# Design review: a nanobody against an MmcQ/YjbR family protein

## The starting design

The target is an MmcQ/YjbR family DNA-binding protein from an Acidimicrobiales bacterium.

Target sequence: MLNKLRSVVLSLPGVEERVSHHAPSFYVRSKSFCRFHDVEFGSDDRVALWCRAPSGAAAELSTAEPERFFQPTPSASGVFADWLGVYLDTVGSDAPDWKELGAMLEEAYRLVAPKRLAAELDQR

Starting nanobody: EVQLVESGGGLVQAGGSLGLSCSASGLTGYFIFFGWYRQAPGKQREFVARIRRTGKANYADTVKGRFTISRDNAKNTVYLQMNSLKPEDTAVYYCSSFHIMLGRYWGQGTLVTVSS

A model of the two together, with the target as the first chain:
Amino acid sequence: MLNKLRSVVLSLPGVEERVSHHAPSFYVRSKSFCRFHDVEFGSDDRVALWCRAPSGAAAELSTAEPERFFQPTPSASGVFADWLGVYLDTVGSDAPDWKELGAMLEEAYRLVAPKRLAAELDQR
Amino acid sequence: EVQLVESGGGLVQAGGSLGLSCSASGLTGYFIFFGWYRQAPGKQREFVARIRRTGKANYADTVKGRFTISRDNAKNTVYLQMNSLKPEDTAVYYCSSFHIMLGRYWGQGTLVTVSS
């Protein structure tokens, strides 16, 4: 799962990976937009990604399809308040859809990327 | 811009069937799912059915086994087949979609009246 996530997000202009709070995290110009979580780095047994989302989207998606989506618990400072959680350890009809995840990750990137870097993506 | 246009509403007797369609235009970006909601007079809008691009569908308990949602990706059209209709199914039916960046869109609605 982590290598597949890397193949998607590291293809975006200016993205770099760092470890932050014991989890692989992805940044553009010092702003994070995606994190990878597995059992080694979390308090639960799930494998997931967290990504930025438009205000209200995480609540709507987690209500509609709680088997695939969740709202990450915000830190005490509220840092993850508009982030979306996506389970990656699902199977069958709820298994990760990497076309859908690719679109979500691109939009998460666009929420934080400088306009000139986001414009490079539009040229592709 | 995204536009959702419903059709197929009308008057039908209890026990009958009716098919609704929703034509989508202006589709840009990625939509997580398309669906149907309904609103009876004096009541809040309620979920009926939704369908992912993969074809997986989910239904409200009140319509499960009677209604079928489907989609034709080539025509950008979503369908709701309603069988074994009851007077309680009388409502304005709204097509809806959820865009990954822009959120939810609604159609104008189509009236379904089920007479006893």

Numbering is sequential along each chain and follows no antibody scheme. All structures and effects on binding here are judgments from a structure prediction model, not measurements.

The nanobody sits across two helical stretches of the target and their neighboring loops. In CDR1, Tyr30 rests on the target's Glu100 and Ala103, Ile32 on Leu61, Glu100 and Met104, and Phe33 on Ala64. In CDR2, Arg50, Arg52 and Lys56 face the target's acidic Glu65, Glu67 and Asp94. In CDR3, Phe98 and Arg104 meet the helix carrying the target's Glu60, while Ile100 and Met101 lie along the target's Ala103 to Leu111.

Mutations are always in the nanobody. Each variant is built on and compared with the parent, the best design so far.

## The CDR3 tip and the CDR2 face

Arg50Leu + Ile100Trp makes the modelled interaction much stronger. Leu50 gives up arginine's salt bridge to the target's Glu65 and hydrogen bond to the Ala64 backbone, but rests against both residues. Ile100 touched only the target's Ala103 and Met104, whereas Trp100 reaches Cys51, Ala53, Pro54, Leu61, Leu84, Met104 and Glu107 and hydrogen bonds to the Met104 backbone. The nanobody's Ile32 also picks up the target's Phe69. Filling a largely nonpolar pocket plausibly helps, though this variant cannot divide the credit. Both mutations carry forward.

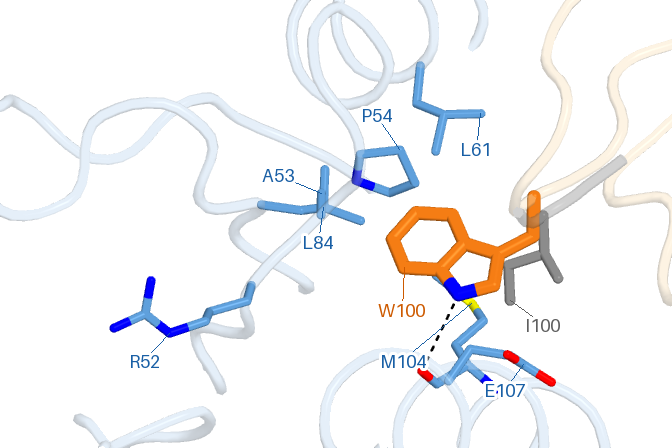
Ile100Trp among the target's Pro54, Leu61, Leu84 and Met104, with the old side chain gray, the new one orange and target residues blue. Throughout, dashed lines are the polar contacts of just the one model drawn; the discussion ignores those that don't recur across predictions.

With Arg52Gln, the design ranks far lower in the model. Arg52 forms salt bridges with the target's Glu65, Glu67 and Asp94 and a hydrogen bond to the Ser93 backbone, despite the nearby positive Arg68. Neutral glutamine only grazes the target's Ala64. The pose shifts, and the nanobody's Ile32 loses Phe69, Glu100 and Met104. A new salt bridge from its Arg53 to the target's Glu100 does not appear to compensate.

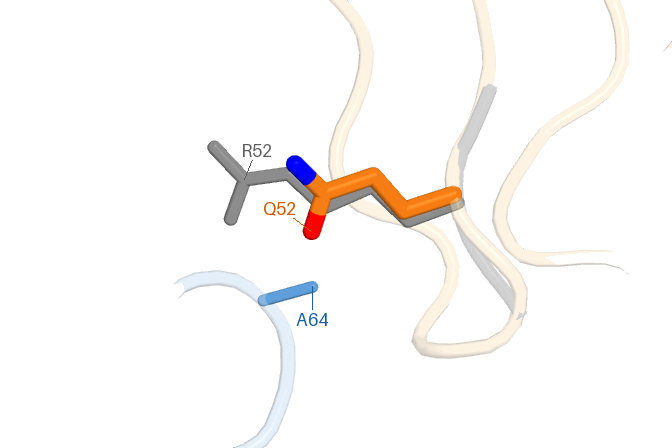
Arg52Gln near the target's Ala64, with the old binder laid onto the new pose.

Thr54Asp is far less likely to bind, by the model. Thr54 only brushes the target's Asp97, and with aspartate there the nanobody cannot be placed with confidence. Since little contact is sacrificed, repulsion between the neighboring acids is a reasonable explanation.

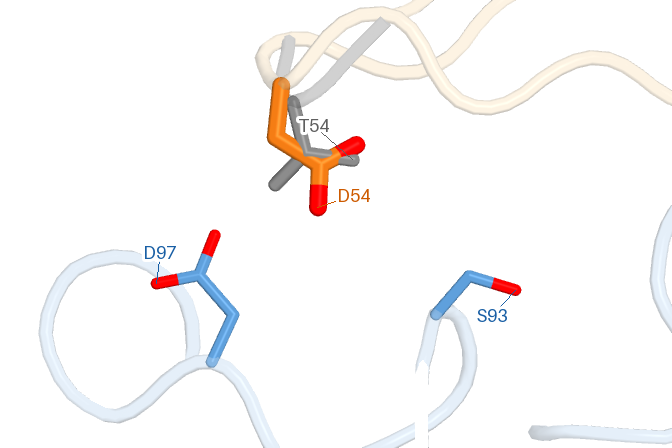
Thr54Asp beside the target's Ser93 and Asp97, with the variant laid onto the earlier design's pose.

The modelled interaction gets weaker with Arg52Val. Valine touches the target's Glu65 but cannot replace arginine's salt bridges. CDR1 also rearranges: the nanobody's Ile32 leaves the target's Leu61, Phe69 and Glu100, while Phe31 moves onto Phe69, Glu100 and Met104. That replacement packing may be why the loss is smaller than with glutamine.

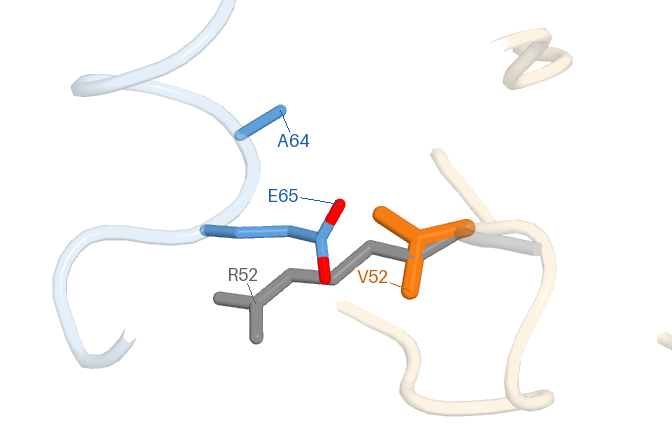
Arg52Val by the target's Ala64 and Glu65, with the old binder laid onto the new pose.

Arg52Ile + Trp100Ile drops far below the parent in the predicted ranking. The pair removes both the charge facing the target's acidic patch and the ring in the pocket by its Leu84, and no reliable pose emerges. The variant does not show how much each loss matters.

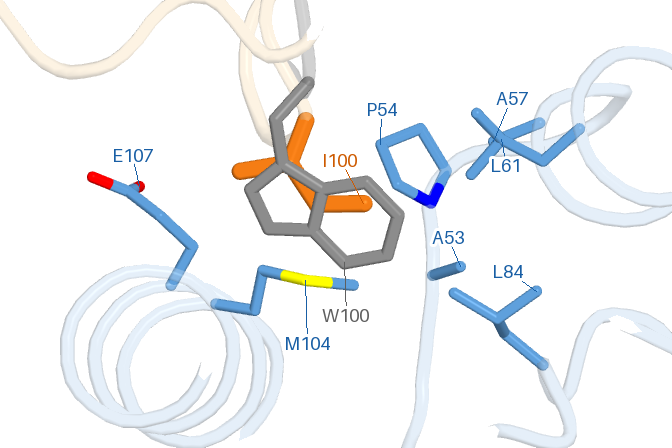
Trp100Ile by the target's Pro54, Leu61, Leu84 and Met104.

## The Glu60 helix, Asp97 and the pocket

Phe98Leu sharply lowers the predicted chance of binding. Phe98 lies across the target's Ala57, Glu60 and Leu61, and the leucine variant has no dependable placement. Leucine is also hydrophobic, so this helix surface probably needs the breadth and flatness of an aromatic ring.

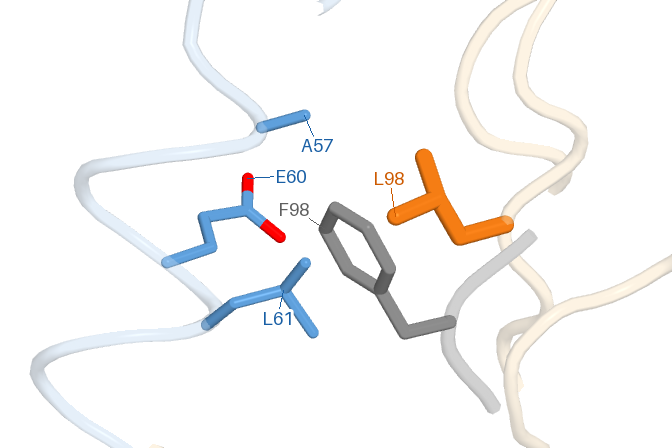
Phe98Leu against the target's Ala57, Glu60 and Leu61.

Arg53Asp leaves the modelled interaction much weaker. In the parent, Arg53 forms a salt bridge with the target's Asp97. Aspartate loses it and ends up near the target's Glu100, probably trading attraction for repulsion. The nanobody's Ile32 also comes away from the target's Leu61, Phe69 and Glu100, although Phe31 gains Met104.

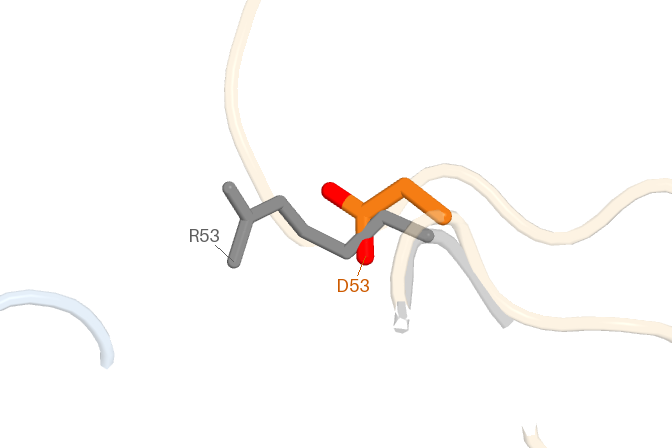
Arg53Asp, with the old binder laid onto the new pose and no target residue close enough to be drawn.

Trp100Ile on its own ranks lower in the model. Isoleucine returns to the target's Ala103 and Met104, giving up the deeper pocket contacts and the backbone hydrogen bond. Because Leu50 remains, this isolates a benefit from tryptophan, probably its reach and its ring NH. What Leu50 contributes alone is untested.

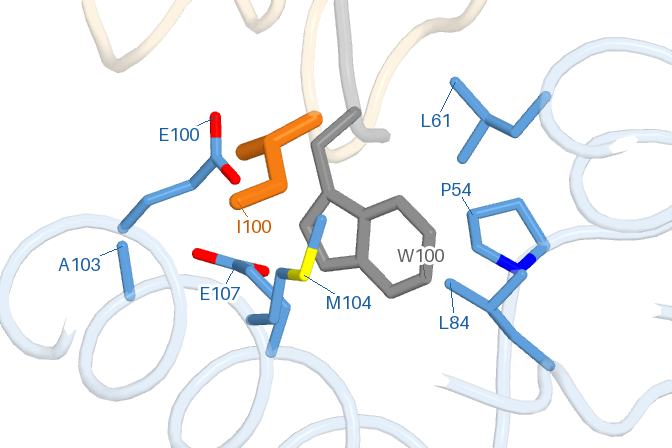
Trp100Ile amid the target's Pro54, Leu61, Leu84, Ala103 and Met104.

## The Glu67 loop and the Glu60 helix

Asn58Lys strengthens the modelled interaction. Asn58 hydrogen bonds to the target's Glu67, while lysine forms a salt bridge with it and adds a hydrogen bond to the Ala64 backbone. A longer, positive side chain seems well matched to this acidic loop. Lys58 becomes part of the parent.

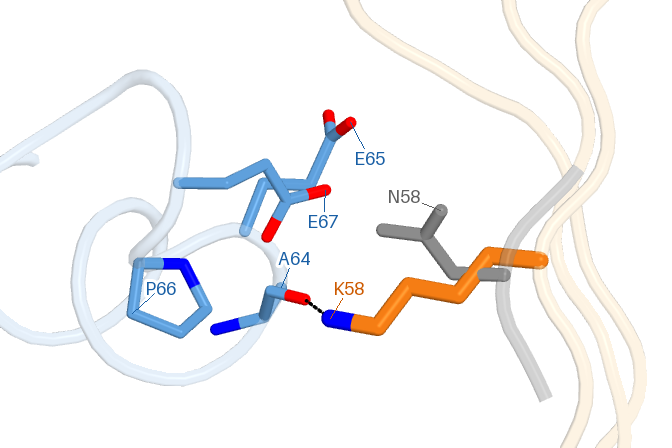
Asn58Lys alongside the target's Ala64, Glu65, Pro66 and Glu67.

After Arg104Leu, the model considers binding far less likely. The nanobody's Arg104 forms a salt bridge with the target's Glu60, which leucine cannot do, and the pose becomes uncertain. The charge pair may help hold CDR3 against this helix.

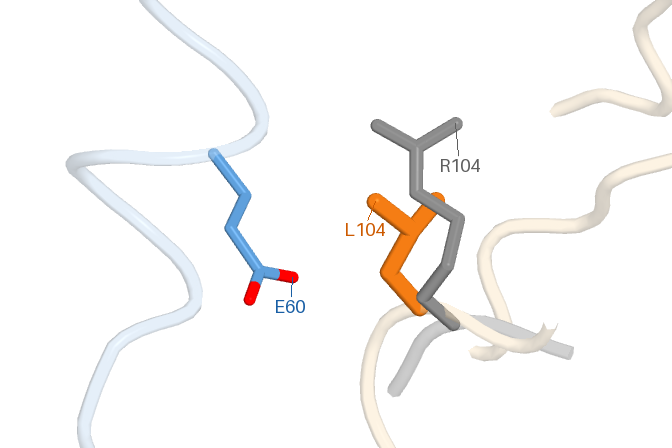
Arg104Leu opposite the target's Glu60.

Phe98Tyr ranks higher in the model. Tyrosine keeps the ring on the target's Glu60 and Leu61 but drops the Ala57 contact. Elsewhere, the nanobody's Tyr30 gains a hydrogen bond to the target's Glu100. The added hydroxyl has no evident partner, so the gain may come indirectly from how the nanobody settles. Tyr98 carries forward.

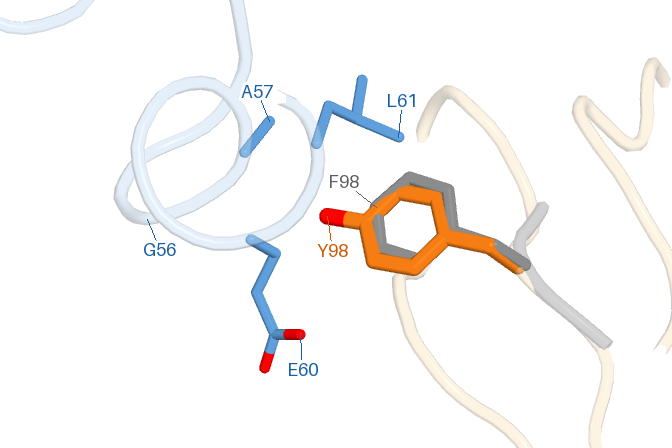
Phe98Tyr over the target's Gly56, Ala57, Glu60 and Leu61.

## Around the target's Met104

With Ile32Leu, the modelled interaction is weaker. Leucine keeps the target's Leu61 and Met104 but exchanges Phe69 for Glu100. The nanobody's Phe33 gains the target's Leu61 and Glu65, while Tyr30 loses its hydrogen bond. The two side chains are the same size, so isoleucine's branching probably fits this nonpolar patch better.

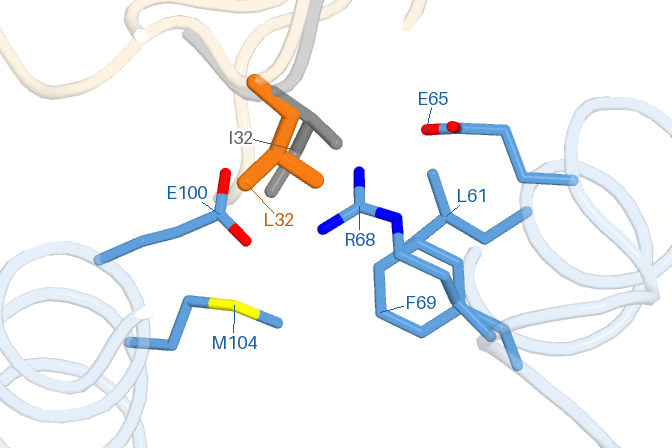
Ile32Leu among the target's Leu61, Phe69, Glu100 and Met104.

Trp100Ile, now alongside Lys58 and Tyr98, makes the design less likely to bind, by the model. Isoleucine again reaches only the target's Ala103 and Met104, and this time the nanobody's Tyr30 also loses its hydrogen bond to Glu100. The gains elsewhere have not made the pocket-filling ring dispensable.

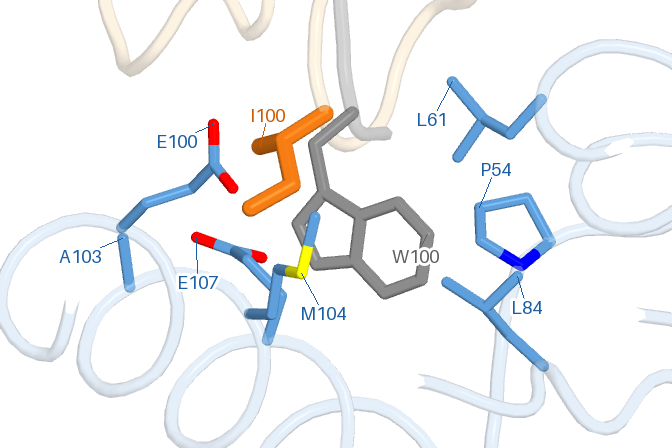
Trp100Ile next to the target's Leu61, Leu84, Ala103 and Met104.

## The acidic rim

Arg52His falls far down the predicted ranking. Arginine's salt bridges to the target's Glu65, Glu67 and Asp94 give way to a complex the model cannot settle. Histidine is shorter and mostly uncharged at neutral pH. Together with glutamine and valine, it suggests that this position needs a long, positive side chain.

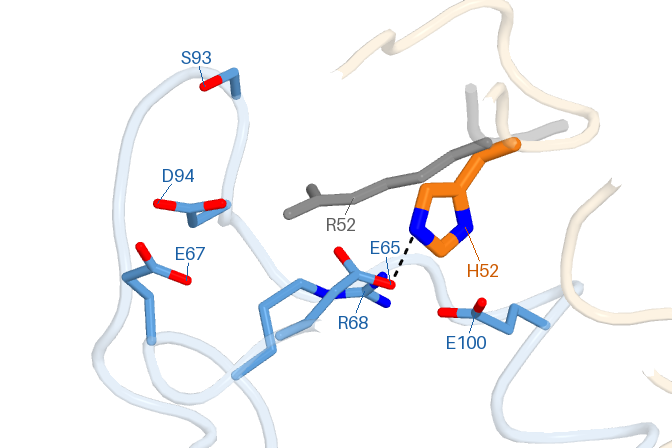
Arg52His facing the target's Glu65, Glu67, Arg68 and Asp94.

Tyr30Ile + Arg53Tyr greatly weakens the modelled interaction. Tyr30 hydrogen bonds to the target's Glu100 and lies against Glu100, Ala103 and Met104, whereas isoleucine keeps only Ala103. Arg53 pairs with the target's Asp97 and leans on Lys99 despite their like charges, but tyrosine makes only glancing contact with Asp97. Either mutation could account for the decline.

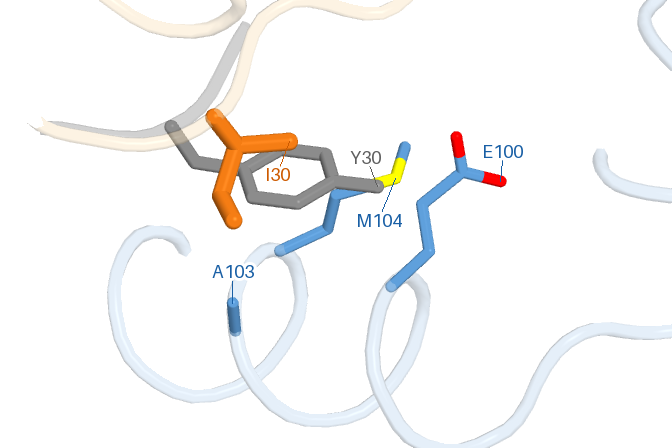
Tyr30Ile by the target's Glu100, Ala103 and Met104.

Thr54Ile leaves the predicted ranking about where it was, and the parent stays. Like threonine, isoleucine hardly meets the target's Asp97, consistent with charge being aspartate's problem here. Meanwhile, the nanobody's Arg52 trades its salt bridges to the target's Glu65, Glu67 and Asp94 for one to Glu100. Having an acidic partner may matter more to that arginine than which one it is.

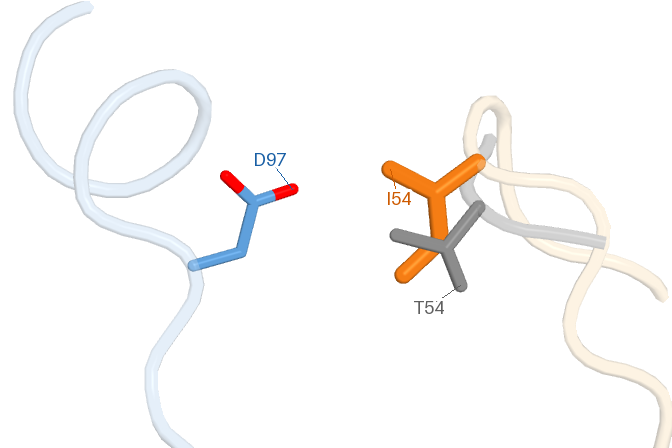
Thr54Ile near the target's Asp97.

The modelled interaction gets much weaker with Arg53Leu. The salt bridge to the target's Asp97 disappears, and leucine finds no lasting contact. The nanobody also loses the hydrogen bonds from Tyr30 to Glu100 and from Lys56 to Ser93, plus Ile32's contact with Met104. Since a neutral replacement is costly too, arginine appears to contribute something itself, perhaps steadying both loops.

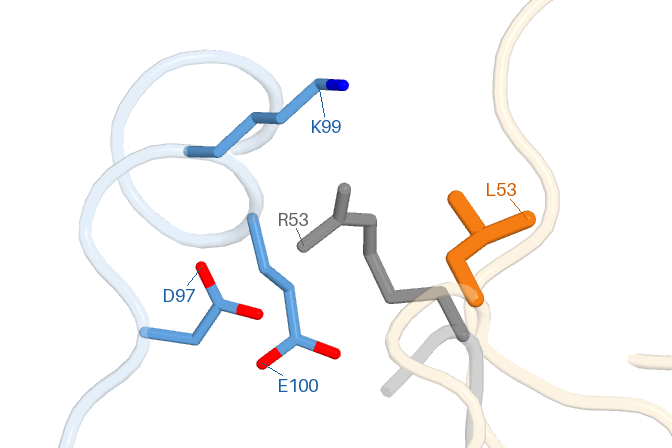
Arg53Leu beside the target's Asp97, Lys99 and Glu100.

Phe33Val + Lys58Val is, by the model, far less likely to bind. In the parent, Phe33 rests on the target's Ala64, while Lys58 bonds to that residue's backbone and pairs with Glu67. With valines in their place, no trustworthy pose is found. They are probably too short to reach, and they lack lysine's charge, but the two effects cannot be separated.

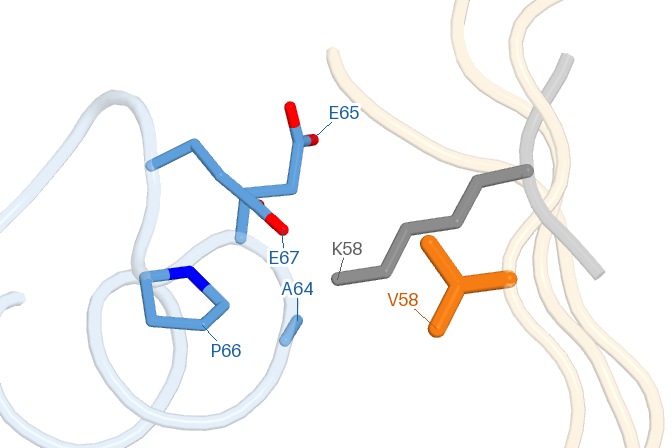
Lys58Val near the target's Ala64, Glu65, Pro66 and Glu67.

## The resulting design

The best design overall carries Arg50Leu + Asn58Lys + Phe98Tyr + Ile100Trp. It ranks far higher than the starting nanobody in the model, and its interface is predicted with confidence.

Best design: EVQLVESGGGLVQAGGSLGLSCSASGLTGYFIFFGWYRQAPGKQREFVALIRRTGKAKYADTVKGRFTISRDNAKNTVYLQMNSLKPEDTAVYYCSSYHWMLGRYWGQGTLVTVSS

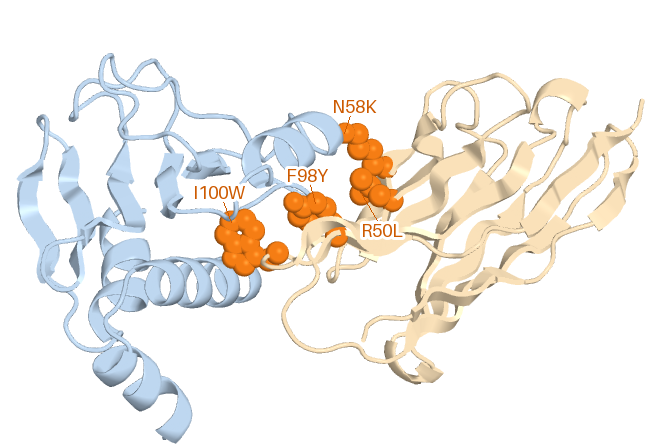
The whole final complex, with the target pale blue, the nanobody pale orange and the side chains that differ from the start as orange spheres.

## What this target wants from a binder

The predictions favor a closely fitted hydrophobic center. Tryptophan at nanobody position 100 fills the pocket lined by the target's Pro54, Leu61, Leu84 and Met104. Position 98 prefers an aromatic ring over the target's Glu60 and Leu61, with tyrosine ahead of phenylalanine. Position 32 prefers isoleucine to leucine against the target's Leu61, Phe69 and Met104. The nanobody's Tyr30, Phe33, Leu50 and Met101 add packing, though their individual value is not established.

Around that center, the predictions favor long, positive side chains. The nanobody's Arg52 faces the target's Glu65, Glu67 and Asp94, its Arg53 pairs with Asp97, Lys58 with Glu67, and Arg104 with Glu60. Its Lys56 also pairs with the target's Asp94 but was never varied. Not every salt bridge is required, since the best design does without that of Arg50, and position 54 accepts either threonine or isoleucine.

The changes to avoid, by the model, are acidic residues at nanobody positions 53 and 54, neutral replacements for the arginines at 52, 53 and 104, and smaller aliphatic side chains in place of the rings at 98 and 100.